The target is the phosphocarrier protein HPr from Bacteroidota (possibly one domain of it): MISKDYVIYSAAGIHARPATALIKLAKTYQSVISLKKGDKTVRLNSMLNILAMATQAGDTLTVLVEGPDETEAAAAIDTFFTEQLKNL

The starting nanobody, numbered sequentially along the chain, was: QVQLQESGGGLVQAGGSLRLSCAASGNTDDIFAIGWYRQAPGKERELVASIINDGGTAYADSVKGRFTISRDNAKNTVYLQMNSLKPEDTAVYYCAARPLIVSTSTSRPREDESYWGQGTQVTVSS

In silico complex, binder last:
């Protein structure tokens, strides 16, 4: 399992467009991918799960990746949060 | 501390089935994932199957459709049902439990701290 924290800078948090892109990215991997904020953990497989996190600017999200391709999946997620989210 | 006890390994003919068990004891409240790994002689240890606390599962391509991971929360036990066994499945099988560790760092990935069982031998004869 690989875990990494990300601070959300977007005032809108993770809204529908980046959430859709993130789910689509996650589906290309065999690993199960979860998001955690505080005590709440949800699977990265549903728009409702991501929107229910109710992320805001300044929130820290933990990404959890568990599976045979977790290294590749975690690297792709890292690129999404650190580079692609700024462009979306 | 978490202790893991594997059982159910042994010798089986090709095409046969085995069920491995991983019983967890101790402070299990913070365990996020339990996985089965295997290591054949001269090979690196590989993840075979994993189950997370919400019931989500992941499988190596080499075992998809043949192996099923499941959990009995009342017994704190994770099972690996291995069907249609092949000689290539011969290995020592290890159970590993992964705690959910909260990180305060935003600049680096965290490596897991894991608890490991002692392993159980699975041998598939042709």
């Amino acid at each position: 399992m690989i875990s990494k924290d990300y601070v959300i800078y977007s005032a809108a948090g993770i809204h529908a467009r980046p959430a859709t892109a993130l789910i689509k990215l996650a589906k290309t991997y065999q690993s199960v991918i979860s998001l955690k904020k505080g005590d709440k953990t949800v699977r990265l497989n549903s728009m409702l799960n991501i929107l229910a996190m109710a992320t805001q600017a300044g929130d820290t999200l933990t990404v959890l990746v568990e599976g045979p391709d977790e290294t590749e999946a975690a690297a792709a997620i890292d690129t999404f949060f650190t580079e692609q989210l700024k462009n979306l | 501390q978490v202790q893991l006890q594997e059982s159910g390994g042994g010798l089986v003919q090709a095409g046969g089935s085995l069920r491995l068990s991983c019983a967890a004891s101790g402070n299990t409240d913070d365990i996020f994932a339990i996985g089965w790994y295997r290591q054949a002689p001269g090979k690196e240890r590989e993840l075979v199957a994993s189950i997370i606390n919400d019931g989500g599962t992941a499988y190596a391509d080499s075992v998809k459709g043949r192996f099923t991971i499941s959990r009995d929360n009342a017994k704190n036990t994770v099972y690996l049902q291995m069907n249609s066994l092949k000689p290539e499945d011969t290995a020592v099988y290890y159970c590993a439990a992964r705690p959910l560790i909260v990180s305060t760092s935003t600049s680096r990935p965290r490596e897991d701290e894991s608890y490991w069982g002692q392993g159980t031998q699975v041998t598939v004869s042709s």

Every structure and every effect on binding reported here came from computation, with nothing measured in the lab.

The first round made the replacements E111R+E113K in CDR3, and predicted affinity increased. Neither glutamate had held a steady contact with HPr. R111 packed against the target's I2, formed a salt bridge with its E70 and hydrogen-bonded to its T71, while binder D112 gained a backbone-to-backbone hydrogen bond with target M1. K113 found no lasting partner. A long, positive side chain suits a spot beside an acidic residue, so R111 looked the likelier contributor, although the two changes came together. Both were carried forward in the parent sequence.

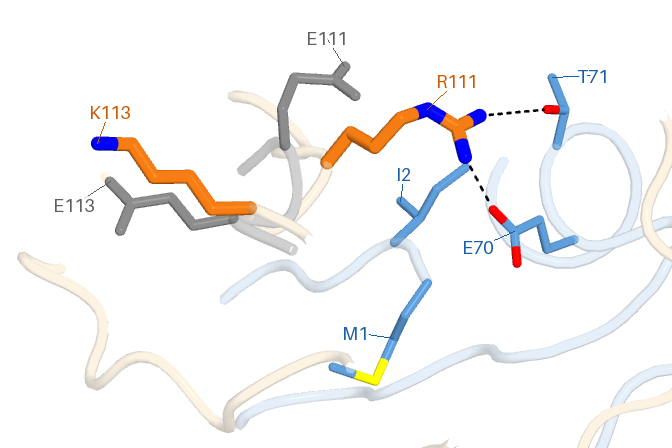
E111R+E113K near target M1, I2, E70 and T71, with old side chains in gray, new ones in orange and target residues in blue. These views use one predicted model apiece and draw its polar contacts as dashes; the discussion ignores those that don't recur across predictions.

Next came S50H in CDR2, for which predicted affinity fell sharply. The serine had sat against target E66 and hydrogen-bonded to it, and with histidine the complex could no longer be modelled reliably. Histidine can also form hydrogen bonds, but its ring probably needed more room than this site offered. S50 stayed.

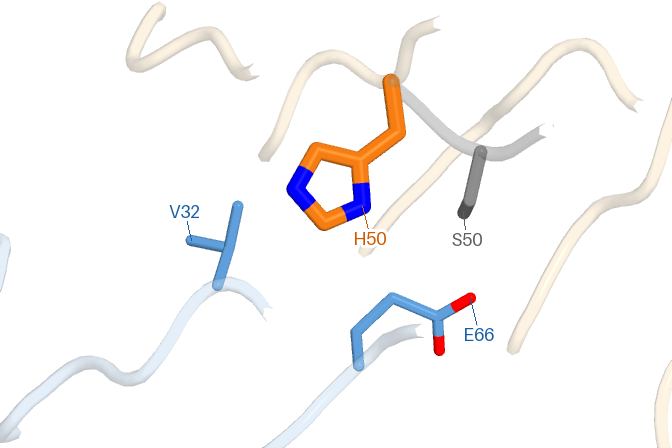
S50H beside target V32 and E66.

R108L, in CDR3, left predicted affinity about where it was. The arginine had only grazed the target's S3 and K4, and leucine did the same. Trading a charge for a hydrophobic group apparently meant little so far toward the edge of the interface, and the parent sequence was retained.

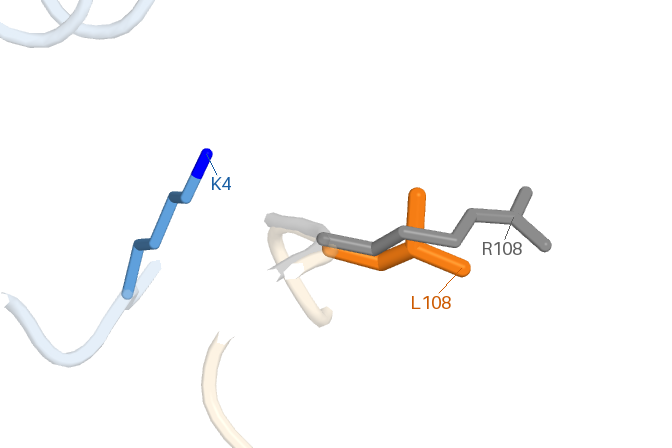
R108L with target K4.

One position along, P109L made no appreciable difference to predicted affinity. Proline had rested on target K4, whereas leucine also reached I2 and the helix residue A74. These are reasonable partners for an aliphatic side chain, but the wider contact brought no evident benefit in this round, and the replacement was not adopted.

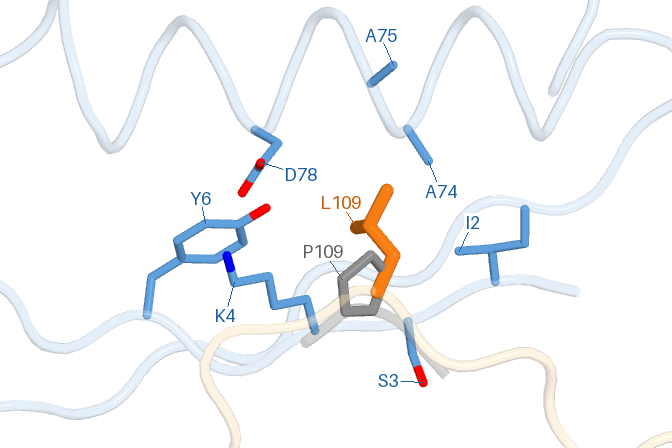
P109L among target I2, S3, K4, Y6, A74, A75 and D78.

With T104N+S105E, also in CDR3, the predicted effect was neutral. Both original residues had lain at the fringe of target D5. N104 had no consistent contact, and E105 still only brushed D5, perhaps too loosely for the two negative charges to repel much. Neither was kept.

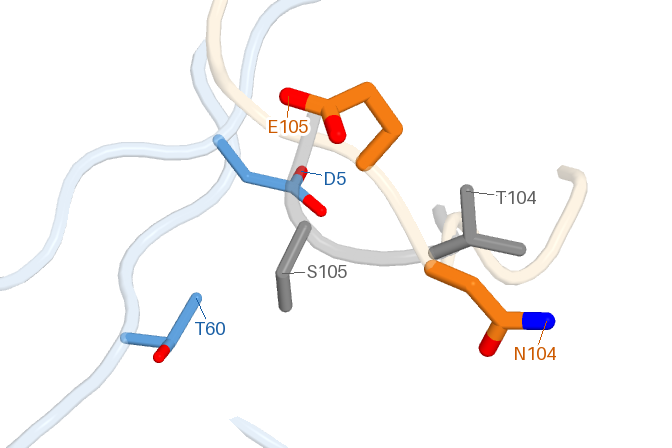
T104N+S105E with target D5 and T60.

Predicted affinity was essentially unchanged by R108K. Lysine preserved the positive charge and, like arginine and leucine before it, just skimmed the target's S3 and K4. This reinforced the impression that the side chain here did little for the interface, and R108 remained.

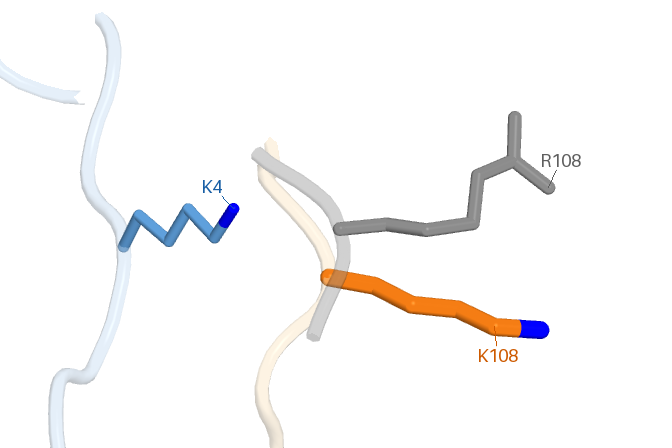
R108K with target K4.

The CDR2 replacement G56R had a large negative predicted effect. Glycine had lain close to target V32 and R43 while hardly touching them, and the variant gave no trustworthy binding arrangement. Arginine might have crowded that space, been repelled by R43 or disturbed a loop shape that depended on glycine. The parent sequence kept G56.

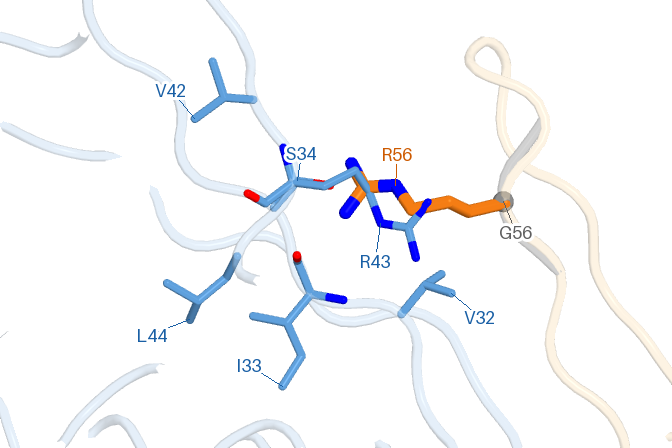
G56R laid onto the earlier design's pose, near target V32, I33, S34, V42, R43 and L44.

When P109L+R111E was tried, predicted affinity decreased. L109 packed on the target's I2 and K4, but restoring glutamate at binder position 111 removed the contacts with target I2, E70 and T71. The backbone hydrogen bond between binder D112 and target M1 disappeared too. Since P109L alone had been neutral and K113 was still present, this pointed to R111 as the useful part of the first round. The variant was discarded.

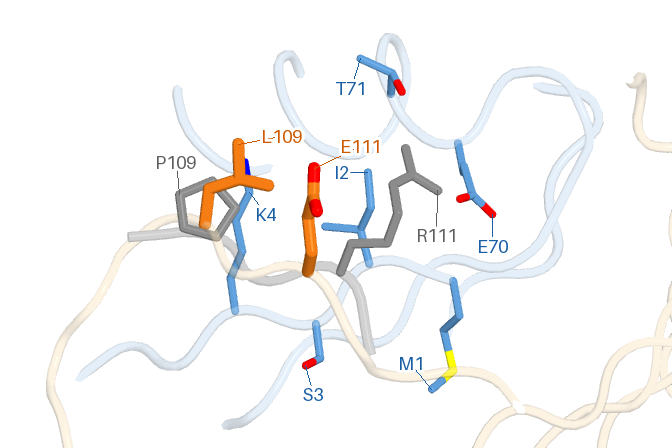
P109L+R111E with target M1, I2, S3, K4, E70 and T71.

S107N+R108E, in CDR3, neither raised nor lowered predicted affinity noticeably. Asparagine retained the backbone hydrogen bond that serine had made to target K4, as might be expected of a main-chain interaction. E108 remained marginal to the target's S3 and K4, so even reversing the charge beside a lysine produced no salt bridge. The parent sequence stood.

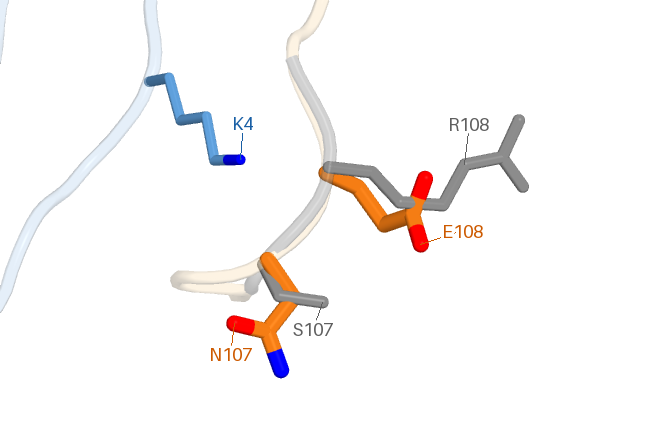
S107N+R108E with target K4.

For S103R+S107L, in the same loop, predicted affinity again held steady. Binder S103 had hydrogen-bonded to target D5, and arginine made no lasting contact despite its complementary charge. L107 packed on D5 in place of the earlier backbone hydrogen bond to target K4. Either those hydrogen bonds mattered little or the new packing offset their loss. The pair was not carried forward.

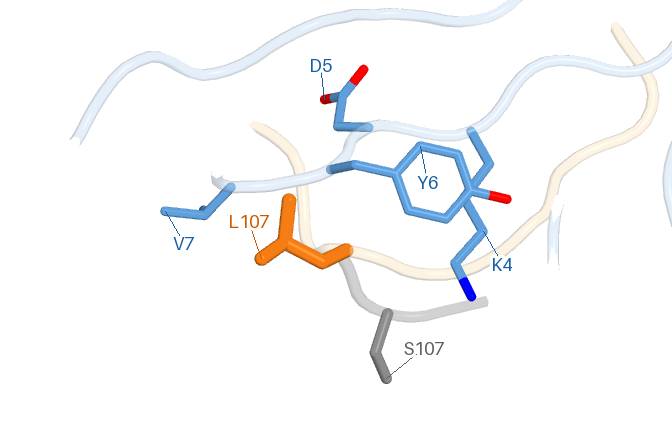
S107L beside target K4, D5, Y6 and V7.

The next round combined D54G+Y59W in CDR2, and predicted affinity dropped steeply. D54 had packed against target R43 and formed a salt bridge with it, while Y59 had only lightly touched the target's Q30 and P68. The variant could not be placed on HPr with confidence. Losing the salt bridge was a plausible cause, but a more flexible loop or the bulkier tryptophan could also have contributed. Both original residues stayed.

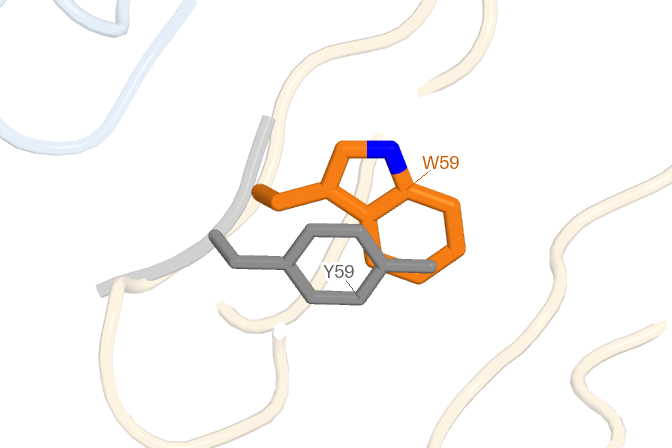
Y59W, with no target residue close enough to be drawn.

G56D+S105T, pairing a CDR2 replacement with one in CDR3, was strongly negative in its predicted effect. The original residues had made only glancing contacts, G56 with target V32 and R43 and S105 with target D5, and no dependable model of the new complex emerged. Position 105 had already accepted glutamate, which put suspicion on G56D. As variants with either charge at position 56 had now fared badly, limited space or a need for glycine's backbone freedom fitted better than charge repulsion. The pair was dropped.

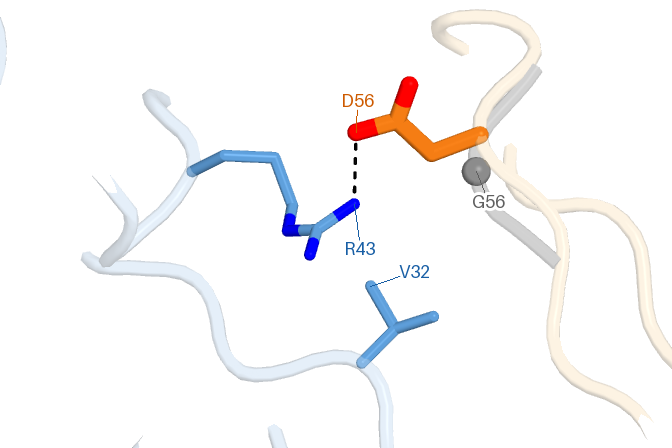
G56D near target V32 and R43.

After D112I in CDR3, predicted affinity rose. Isoleucine kept the aspartate's backbone hydrogen bond and packing with target M1, and added packing against target S3. A hydrophobic side chain probably suited the methionine better, and a beta-branched one may have favored the extended backbone that paired with it. The replacement also removed a negative charge that, in the starting design, had lain near target E66. I112 joined the parent sequence.

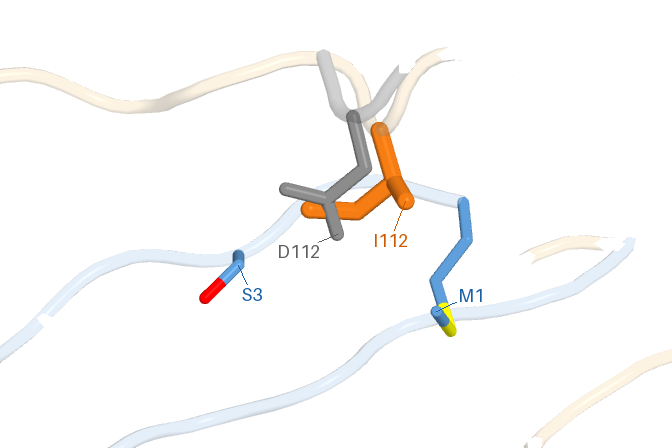
D112I against target M1 and S3.

A58K+R110K, in CDR2 and CDR3 respectively, brought a large decrease in predicted affinity and left the binding arrangement uncertain. A58 had been in faint contact with the target's Q30, S31, V32, E66, G67 and P68, and R110 had paired backbone to backbone with target S3. Lysine could in principle maintain that main-chain bond, so crowding at the closely surrounded position 58 seemed the likelier explanation, though neither change was tested alone. Neither was retained.

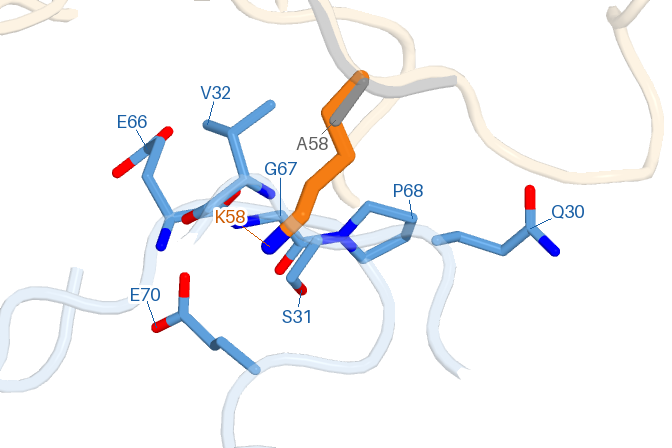
A58K laid onto the earlier design's pose, among target Q30, S31, V32, E66, G67, P68 and E70.

S107T+P109L followed in CDR3, and its predicted effect was positive. Serine in this parent sequence had made only slight contact with target K4, as did threonine. Leucine extended proline's packing on K4 to the target's I2, A74 and D78, spanning the first strand and a helix. Because P109L had earlier been neutral by itself, the gain could not be assigned to leucine alone. T107 or the newly present I112 may have helped position the loop. Both replacements entered the parent sequence.

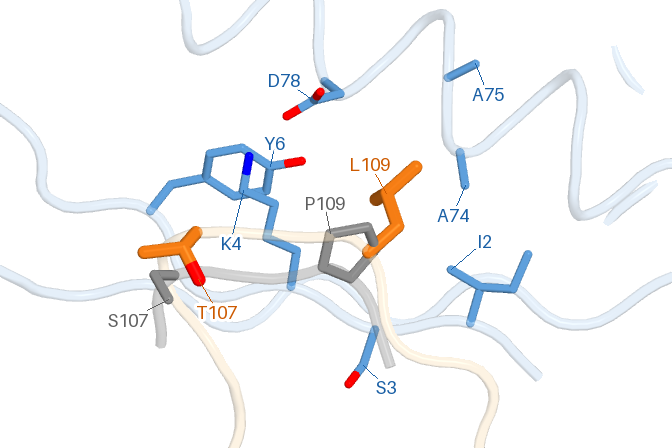
S107T+P109L with target I2, S3, K4, Y6, A74, A75 and D78.

With I52Q+L100E, predicted affinity fell a long way. I52 in CDR2 had packed on target V32 and E66, and L100 in CDR3 on target K36. The variant yielded no credible model of the complex. Both changes made a hydrophobic contact residue polar, and any attraction between E100 and K36 was evidently insufficient. Lost packing was a reasonable explanation, although the blame could not be divided. The parent sequence was unchanged.

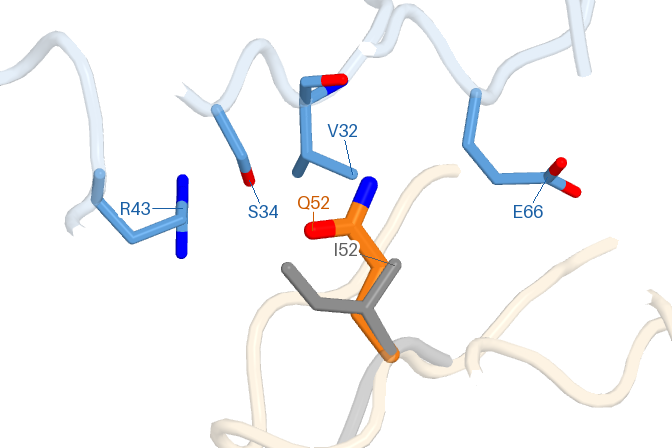
I52Q laid onto the earlier design's pose, near target V32, S34, R43 and E66.

Y59I+S105D, in CDR2 and CDR3, had no clear effect on predicted affinity. Isoleucine stayed on the margin of the target's Q30 and P68, as tyrosine had, suggesting that the aromatic ring was dispensable. In this parent sequence S105 made a backbone-to-backbone hydrogen bond with target D5, and aspartate preserved it despite the like charges. The pair was not taken up.

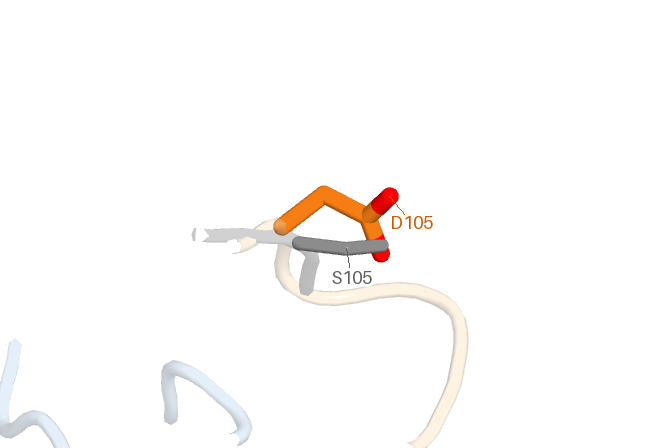
S105D, with no target residue near enough to be drawn.

I52L+T107S, again spanning CDR2 and CDR3, lowered predicted affinity. Leucine packed on the same target residues as isoleucine, V32 and E66, and serine skimmed target K4 just as threonine had. Elsewhere, binder L100 lost its contact with target K36, while binder I101 gained one with target L64. The contacts did not clearly explain the decrease. Each replacement removed a beta-branched side chain, so a subtle change in fit or loop shape was possible at either site. I52 and T107 were kept.

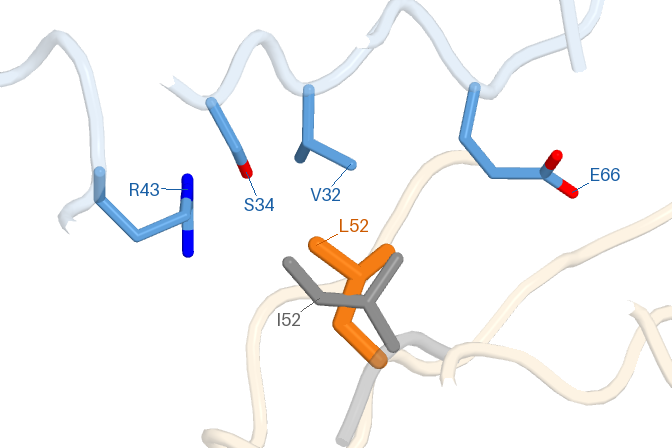
I52L beside target V32, S34, R43 and E66.

The best design overall carried S107T+P109L+E111R+D112I+E113K. Its predicted affinity was far higher than that of the starting nanobody, and its modelled interface was of moderate confidence.

Its sequence was: QVQLQESGGGLVQAGGSLRLSCAASGNTDDIFAIGWYRQAPGKERELVASIINDGGTAYADSVKGRFTISRDNAKNTVYLQMNSLKPEDTAVYYCAARPLIVSTSTTRLRRIKSYWGQGTQVTVSS

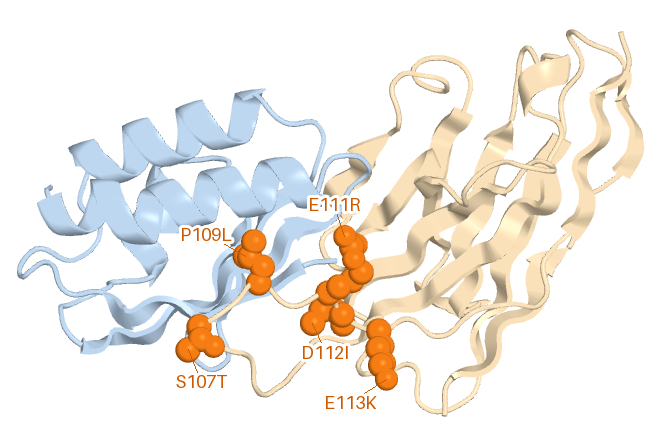
The whole final complex, with the target in pale blue, the binder in pale orange and side chains that differ from the start as orange spheres.

For this target, the predictions favored a CDR3 running along HPr's N-terminus, with binder positions 105, 110 and 112 making backbone hydrogen bonds to target D5, S3 and M1. The best-supported side chains were arginine at 111, reaching target I2, E70 and T71, and isoleucine at 112, against target M1 and S3. Leucine at 109, between the strand and the helix, was favored together with threonine at 107 once I112 was in place. Binder positions 103 to 105 and 108 tolerated varied chemistry without a predicted gain.

On the neighboring surface, the predictions favored keeping what was already there. Target E66 was met by the small hydroxyl of binder S50, the positive charge of R98 and packing from A33 and I52. Acidic binder D54 paired with target R43, and hydrophobic L100 lay on target K36. Binder F32 (on target M1 and L64), L47 (on G67 and P68) and K64 (bonded to Q30) completed the interface, though these, like A33 and R98, were never varied.

The predictions argued against glutamate at binder position 111 and bulky replacements at 50 and 56. With less certainty, because the changes came in pairs, they also argued against enlarging A58, removing the D54 charge, replacing I52 or making L100 polar.